Biochemist: The target is eukaryotic large ribosomal subunit protein eL33A: MAESHRLYVKGKHLSYQRSKRVNNPNVSLIKIEGVATPQDAQFYLGKRIAYVYRASKEVRGSKIRVMWGKVTRTHGNSGVVRATFRNNLPAKTFGASVRIFLYPSNI

The starting antibody Fv, numbered sequentially along each chain, is: VH: QVQLQQWGAGLLKPSETLSLTCAVYGGSFRHAIYSWIRQPPGKGLEWIGEIWDGGTAYYNPSLKSRVTMSVDTSKNQFSLKVSSVTAADTAVYFCARNGIEETDEFVWGKGTTVTVSS VL: QSVLTQPPSASGTPGQRVSISCSGSSSDVGLVYVWWYQQLPGTAPKLLIFFNNRRPSGVPDRFSGSKSGTSASLAISGLRSEDEADYYCAAFGFGGPGLVFGTGTKVTVL

Predicted complex (target, then binder):
């Protein structure tokens, strides 16, 4: 199937990391499409991750807004990863799409 | 349709600094990754480095000590400098852009021939 | 230093299938996602395949890619005279420089 070229893989914002009885909103759990094991998830450590949305108001010539983060480590045994964002993703974004870029190449 | 135009001095003497600039037209400069790739005559492609629109750069380790990339968001431009050039730096230099949107295309500039005299 | 190795040349007659291999010099170099580029003489490279086996809009379906382990392959079916060009694989590595290009393959149509 022909597609537009993209420099990222798709993922979903699942939830915040939990400790015992408390959510840690500083750490988001991300499911990366096609990644089912921690070994496969290892490739993505250090990669930049984005939550991209459209706003109604233009800022600097664009309605596109981006919340940037990075993939920090693997989580569990099912290929989920932990990510931190410059500004924590709000809880309303659980289930929302995120984009995991293949950059930078080095961790 | 995003387009790239590139320019810079094409003839250098050994030890001079190569300086190339690439400008972005027909699209937003923000939210993109900017790259430089070179190709010596009759040889393959070599990635030089990448710089994000906010200024964070990553370089090919074999060139890292001599390479600097920068962005000028007010002019929608990004630049490459290679210091202490030798004949081995003679190549066609391409700039390239990757945007972050689903419809964004990977776009190459047309190339700039750089010759370092012996 | 990371290297993606390709055969220096490949050839076929019109209508034949030509395959080009691409392999890493280390199993840690970036054959997770592989790009393929076509470069006609005097021009910038053109993307043929991304993410191992996907074609951008405008690339004929006679170009196909595959990946198995540390090796990737570009196949050109129904070879045409306009396919005479240099072909490069590219990948991102775990510990290498950003995008790593293959050594290149010149395809000749006989």
């Amino acid at each position: 199937m022909a597609e537009s070229h993209r420099l990222y893989v798709k993922g979903k914002h699942l939830s915040y990391q939990r400790s015992k009885r408390v959510n840690n909103p500083n750490v988001s759990l991300i499911k990366i499409e096609g990644v089912a094991t921690p070994q496969d998830a290892q490739f993505y450590l250090g990669k930049r991750i984005a939550y991209v949305y459209r706003a109604s108001k233009e800022v600097r010539g664009s309605k596109i807004r981006v919340m940037w983060g990075k993939v920090t480590r693997t989580h569990g045994n099912s290929g989920v990863v932990r990510a931190t964002f410059r500004n924590n993703l709000p809880a309303k974004t659980f289930g929302a799409s995120v984009r995991i870029f293949l950059y930078p190449s080095n961790i | 349709q995003v387009q790239l135009q590139q320019w810079g001095a094409g003839l250098l003497k050994p030890s001079e600094t190569l300086s190339l600039t690439c400008a972005v037209y027909g699209g937003s400069f923000r939210h993109a990754i900017y790259s430089w790739i070179r190709q010596p005559p009759g040889k393959g492609l070599e990635w030089i480095g990448e710089i994000w629109d906010g200024g964070t750069a990553y370089y090919n380790p074999s060139l890292k000590s001599r390479v600097t990339m920068s962005v000028d968001t007010s002019k929608n431009q990004f630049s490459l400098k290679v210091s202490s050039v030798t004949a081995a730096d003679t190549a066609v230099y391409f700039c390239a852009r990757n945007g972050i949107e689903e419809t964004d295309e990977f776009v190459w500039g047309k190339g700039t021939t750089v010759t370092v005299s012996s | 230093q990371s290297v993606l190795t390709q055969p220096p040349s490949a050839s076929g007659t019109p209508g034949q299938r030509v395959s080009i291999s691409c392999s890493g010099s280390s199993s840690d170099v970036g054959l997770v996602y592989v790009w393929w580029y076509q470069q006609l003489p005097g021009t910038a490279p053109k993307l043929l395949i991304f993410f191992n086996n996907r074609r951008p809009s405008g690339v004929p379906d006679r170009f196909s890619g595959s990946k198995s382990g540390t090796s990737a392959s570009l196949a050109i079916s129904g070879l045409r005279s306009e396919d005479e060009a240099d072909y490069y694989c590219a990948a991102f590595g775990f510990g290498g420089p950003g995008l790593v290009f293959g050594t290149g393959t010149k395809v000749t149509v006989l």

Structural biologist: The structures are computed rather than measured, so every effect on binding is a prediction.

Biochemist: Does the mutant with light F51Y and F94M bind less well than the starting design?

Structural biologist: Yes, far less well, by prediction. Originally, light F51 lies against target R6, Y8, V9 and L102, and light F94 against target Q42 and F43. An added hydroxyl or a lost ring might disturb that packing, but the mutant cannot be placed reliably, so the cause stays open.

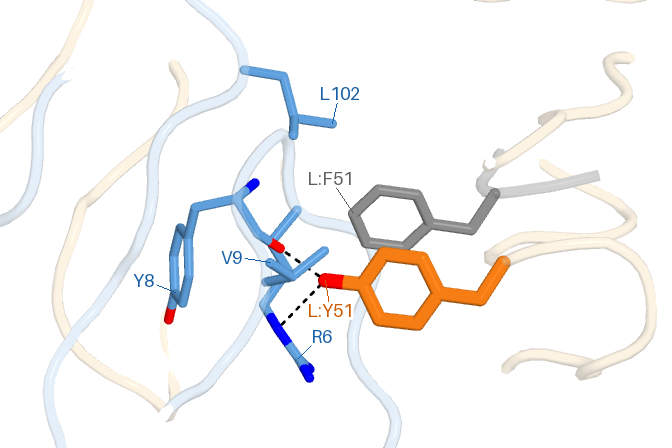
Light F51Y near target R6, Y8, V9 and L102, with the old side chain gray, the new one orange and target residues blue. Throughout, dashed lines are the polar contacts of just the one model drawn; a bond that most other predictions lack is treated as absent in the text.

Biochemist: Can you tell me whether heavy W52N with light F92A damages the interface?

Structural biologist: Yes, predicted binding suffers. In the parent, heavy W52 meets target R48, W68, F101 and Y103, while light F92 meets target L102 and Y103. The mutant's position is uncertain, but shrinking both aromatics plausibly sacrifices hydrophobic contact.

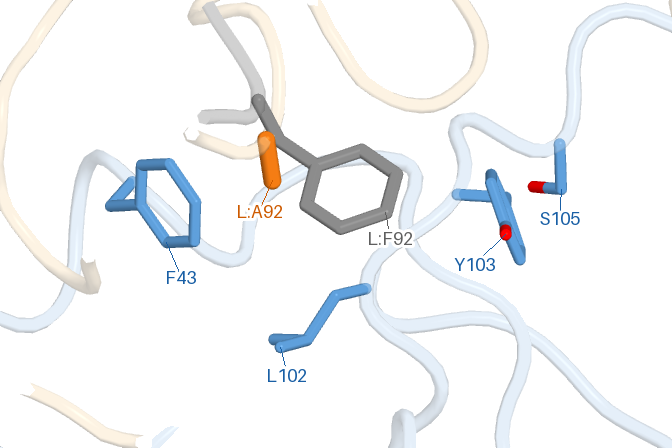
Light F92A beside target F43, L102, Y103 and S105.

Biochemist: Is light Y33M with F92I an improvement or a regression?

Structural biologist: A large predicted regression. Light Y33 sits among target V9, F43, Y44 and L102 and hydrogen-bonds to Y44. Methionine lacks both ring and hydroxyl, which may matter, but there is no dependable model of this complex, and light F92I could contribute.

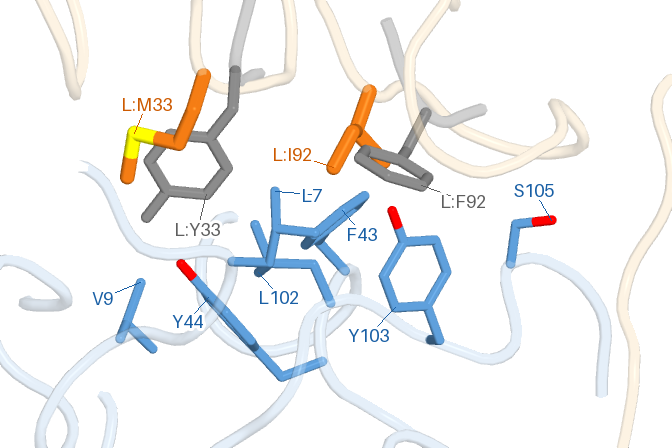
Light Y33M and F92I among target V9, F43, Y44, L102 and Y103.

Biochemist: What do heavy H31K, Y58W and E102I do to affinity?

Structural biologist: They lower predicted affinity sharply, so the starting design remains the parent. There, heavy H31 touches target V66, heavy Y58 rests on target P104, and heavy E102 grazes target S4, H5, Y8 and R99. Without a trustworthy arrangement for the mutant, I cannot apportion the loss.

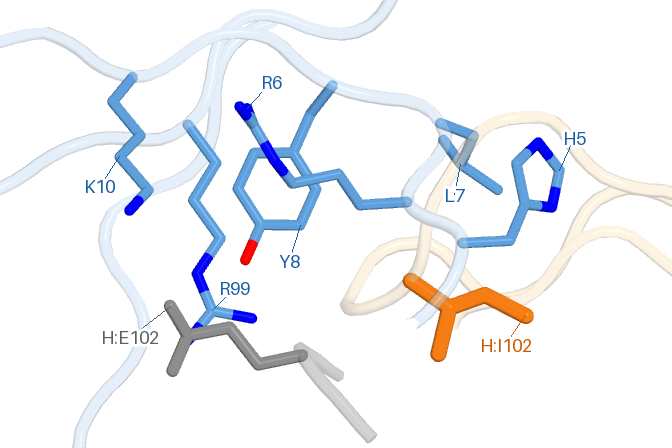
Heavy E102I, overlaid on the parent's pose, near target H5, Y8 and R99.

Biochemist: Is binding lower or higher after heavy G54D and light G30R?

Structural biologist: Higher in the prediction, and this becomes the parent. Neither glycine holds a steady contact. Heavy D54, in CDR-H2, now forms salt bridges with target R48 and R86, and heavy H31 and T56 gain hydrogen bonds. Light R30 finds no stable partner here, so the aspartate's charge pairing is the likelier explanation, though it is not isolated.

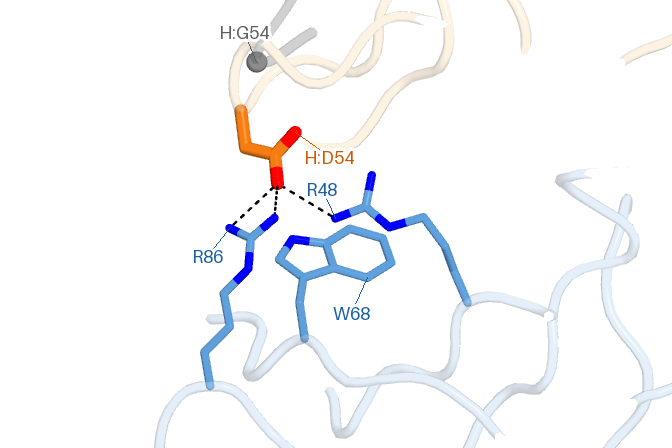
Heavy G54D with target R48, W68 and R86.

Biochemist: Is the mutant with heavy R30S, heavy W52Y and light F51L worse at binding than the parent?

Structural biologist: Yes, it is predicted to be worse. Heavy S30 lets go of target R60, heavy Y52 misses target F101, and light L51 retains only target R6. The bridge from heavy D54 to target R86 also disappears. Some packing is gained elsewhere, apparently too little to compensate.

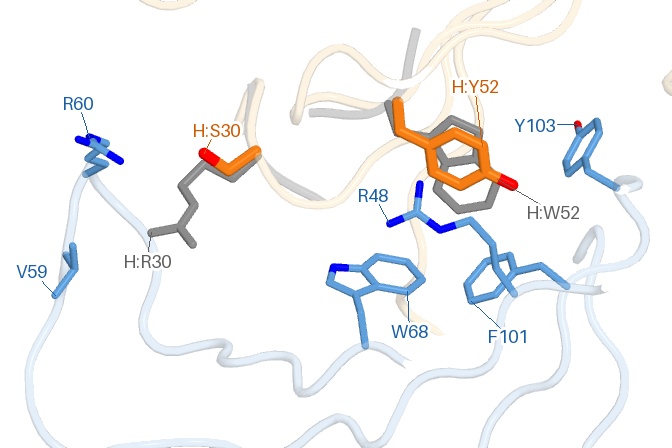
Heavy W52Y and R30S near target R48, R60, W68, F101 and Y103.

Biochemist: With heavy W52N, heavy D54G and light R54K, does the antibody bind less well?

Structural biologist: Yes, predicted binding is far weaker. The mutations remove the heavy W52 ring and the heavy D54 charge, both facing target R48, and alter light R54, which pairs with target E3. Stripping CDR-H2 is a plausible cause, although the new contacts are unresolved.

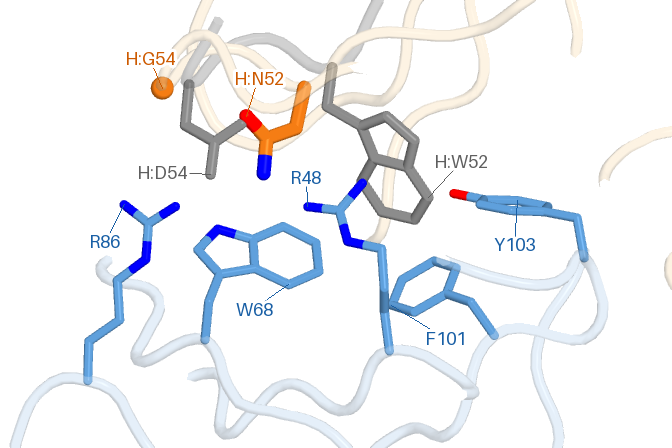
Heavy W52N and D54G facing target R48, W68, R86, F101 and Y103.

Biochemist: Would light P97T damage the interface?

Structural biologist: No, binding is expected to hold, and the parent stays. This CDR-L3 proline only brushes target S105, and threonine makes no lasting contact. Some contacts shift elsewhere, but the position seems peripheral.

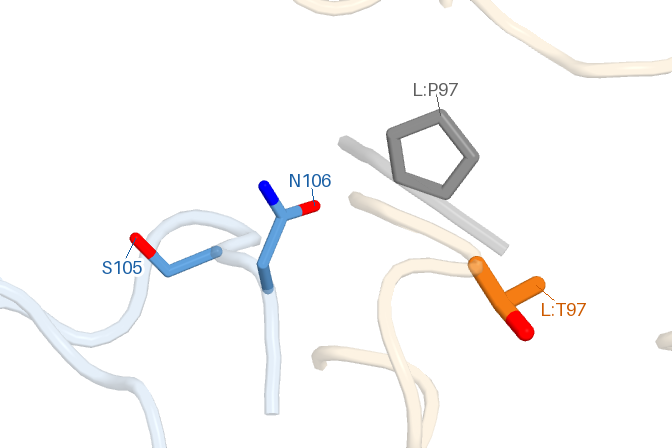
Light P97T beside target S105 and N106.

Biochemist: For binding, is light F50K a step forward or back?

Structural biologist: A step back, by prediction. This framework phenylalanine lies along target E3, S4 and H5, whereas lysine engages nothing steadily, despite the nearby glutamate. The salt bridge from light R54 to target E3 goes too. The flat ring probably helps seat the target's N-terminal segment.

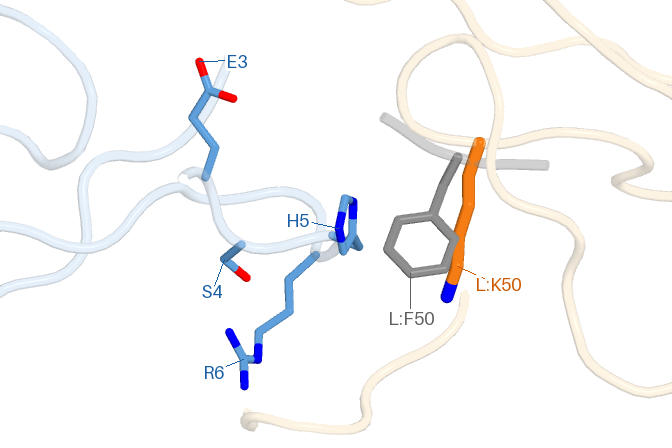
Light F50K alongside target E3, S4, H5 and R6.

Biochemist: What does light L99P do to affinity?

Structural biologist: It raises predicted affinity and is carried forward. The CDR-L3 leucine has no consistent target contact, while proline rests against target Y103. Its compact ring probably helps enclose that tyrosine, and may also stiffen the loop.

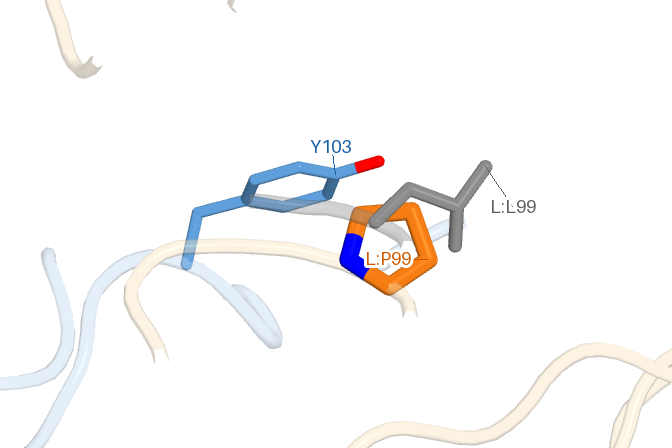
Light L99P next to target Y103.

Biochemist: Is binding lower or higher with heavy F106E, light F51L and light G96L?

Structural biologist: Higher, as modelled, making this the new parent. Heavy E106 keeps the contact with target H5, light L51 keeps target R6 but loses V9 and L102, and light 96 shifts from skimming target S105 to skimming N106. Heavy E102 gains a backbone hydrogen bond to target S4. Glutamate may suit the polar histidine, but these contacts do not clearly explain the gain.

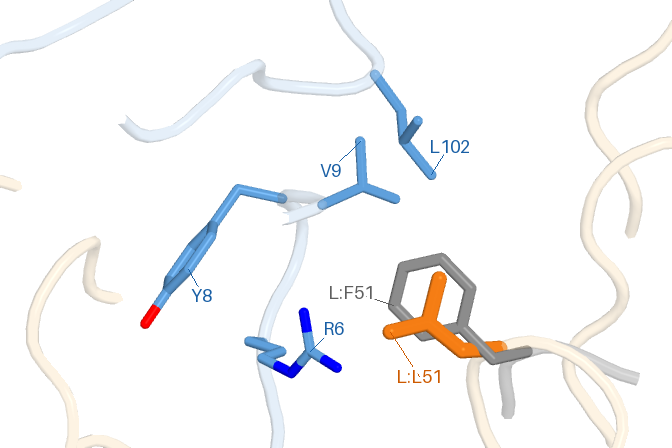
Light F51L near target R6, Y8, V9 and L102.

Biochemist: Is light R55L with P56R worse than the parent?

Structural biologist: No, their predicted binding is comparable, and the parent is retained. Light R55 makes backbone hydrogen bonds with target M1 and E3, and light P56 grazes target A2 and E3. Both replacements merely brush E3, suggesting that those bonds at the target's tip are dispensable.

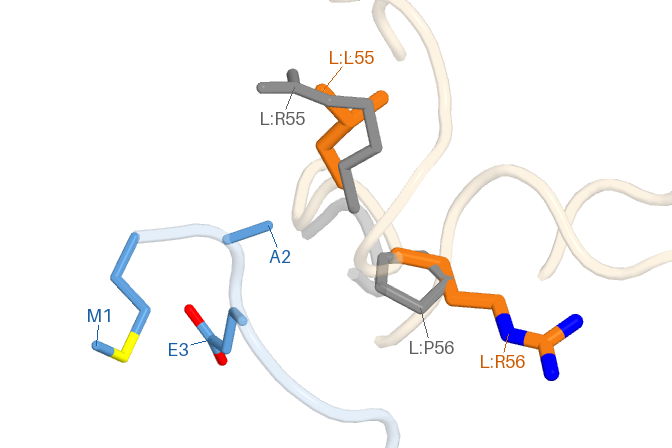
Light R55L and P56R beside target M1, A2 and E3.

Biochemist: Does the mutant carrying heavy D54Y, heavy T103Y and light R54D bind less well?

Structural biologist: Yes, less well in the prediction. Heavy 54 loses its salt bridge to target R48, and light 54 loses its bridge to target E3, leaving acid beside acid. The tyrosine at heavy 103 settles against target S4, but the lost charge pairs probably outweigh that.

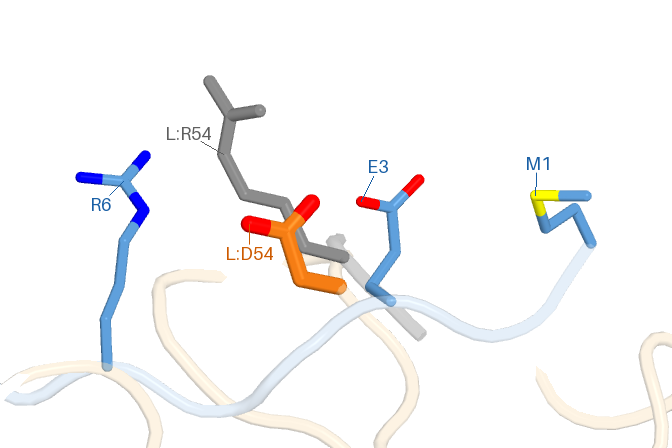
Light R54D with target M1, E3 and R6.

Biochemist: Can you say whether light L51F, R54Q and P97F harm the interface?

Structural biologist: Predicted binding holds, and the parent is unchanged. Light F51 reaches beyond target R6 to Y8, V9 and L102, and light F97 meets target N106. Light Q54 gives up the bridge to target E3, but also removes a positive charge near target R6. Gains and losses may cancel.

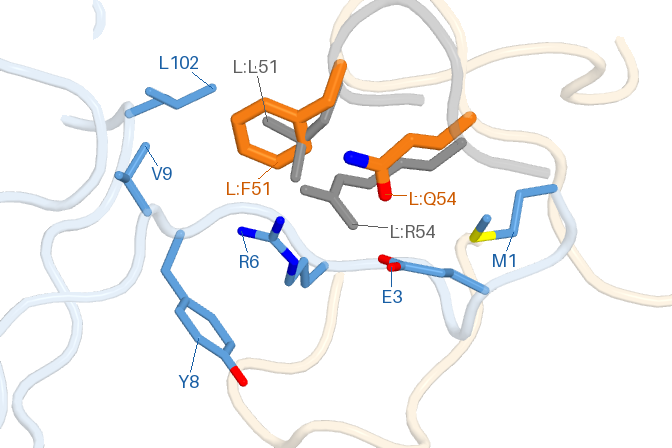
Light L51F and R54Q near target E3, R6, Y8, V9 and L102.

Biochemist: Is heavy I33L with light P56Q and F92V an improvement or a regression?

Structural biologist: Neither; it is predicted to be on par and is not adopted. Heavy L33 sits more snugly against target L7 and Y103, and light Q56 hydrogen-bonds to the backbone of target H5. Light V92 keeps target F43 and Y103 but loses L102. The contacts seem to rearrange without net benefit.

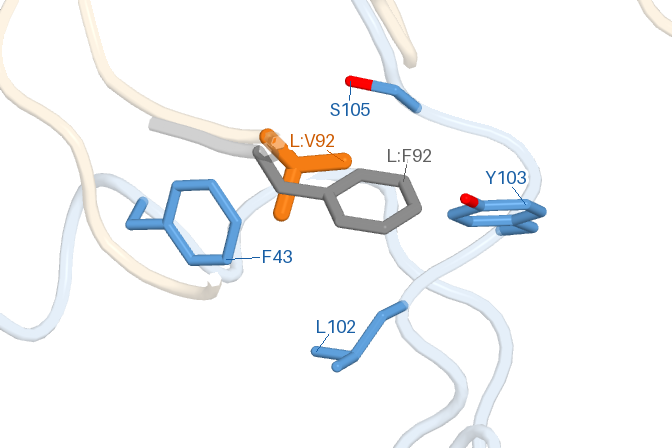
Light F92V among target F43, L102, Y103 and S105.

Biochemist: How does heavy W52A affect affinity?

Structural biologist: It lowers computed affinity. Tryptophan spans target R48, W68, F101 and Y103, while alanine reaches only Y103. This lone mutation suggests the aromatic patch needs a broad ring, consistent with the losses in mutants carrying asparagine or tyrosine here.

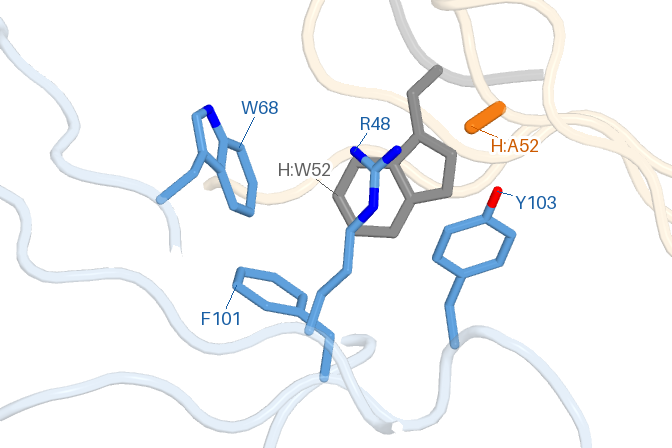
Heavy W52A facing target R48, W68, F101 and Y103.

Biochemist: After heavy D104E and light F92L, is binding lower or higher?

Structural biologist: Essentially the same by prediction, so the parent stands. Either acid at heavy 104 only skims target H5. Light L92 keeps target F43 and L102 while losing Y103, so an aliphatic side chain appears sufficient in this setting.

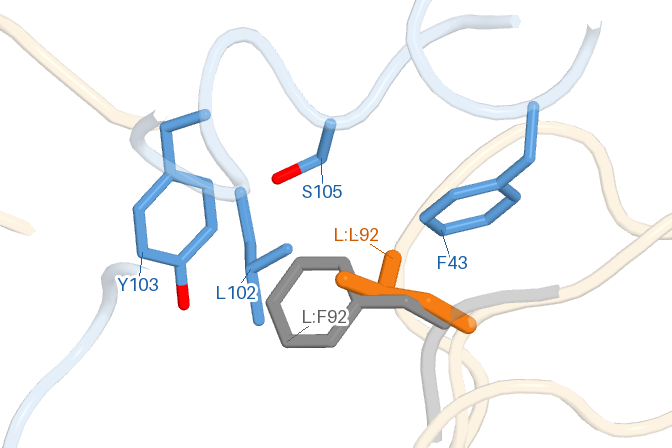
Light F92L beside target F43, L102, Y103 and S105.

Biochemist: Is heavy I100L with light R55K and F94P worse at binding?

Structural biologist: Yes, worse as modelled. Heavy L100 still touches target W68 and F101 but loses the backbone hydrogen bond to target R99. Light K55 releases target M1, light P94 keeps target F43 without Q42, and light S57 loses its backbone bond to target E3. Altered loop shapes could be responsible, though no single mutation can be blamed.

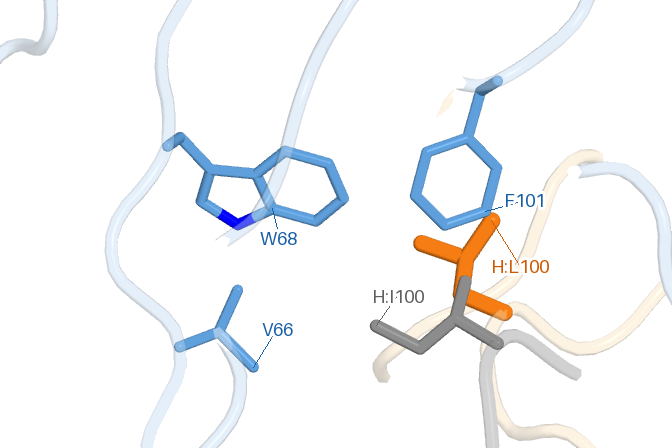
Heavy I100L near target V66, W68 and F101.

Biochemist: Which design ranks highest overall?

Structural biologist: The one combining heavy G54D and F106E with light G30R, F51L, G96L and L99P. It is predicted to bind far better than the start, with moderate confidence in its interface. Its sequence is: VH: QVQLQQWGAGLLKPSETLSLTCAVYGGSFRHAIYSWIRQPPGKGLEWIGEIWDDGTAYYNPSLKSRVTMSVDTSKNQFSLKVSSVTAADTAVYFCARNGIEETDEEVWGKGTTVTVSS VL: QSVLTQPPSASGTPGQRVSISCSGSSSDVRLVYVWWYQQLPGTAPKLLIFLNNRRPSGVPDRFSGSKSGTSASLAISGLRSEDEADYYCAAFGFGLPGPVFGTGTKVTVL

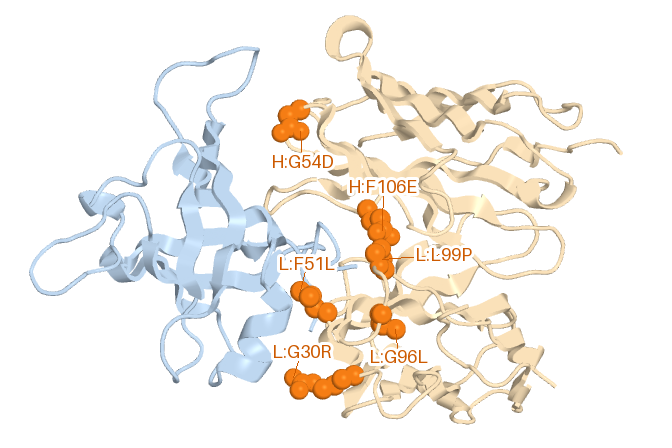
The whole final complex, with the target pale blue, the binder pale orange and side chains that differ from the start as orange spheres.

Biochemist: What does this target want from a binder?

Structural biologist: The predictions favor hydrophobic cover over target W68, F101 and Y103, from tryptophan at heavy 52, isoleucine at heavy 100 and proline at light 99. They also favor phenylalanine at light 50 along target E3 to H5. Light Y33 and F94, around target F43, seem worth keeping, though they, like heavy I100, change only alongside other mutations.

Around that core, the favored design pairs charges: heavy D54 with target R48, light R54 with target E3 and, in the final model, light R30 with target D40. Light 51 accepts leucine or phenylalanine, light 92 can take leucine or valine, and light 56 and 97 appear permissive. The predictions argue against shrinking heavy 52, putting lysine at light 50, or removing the acid at heavy 54 while placing one beside target E3.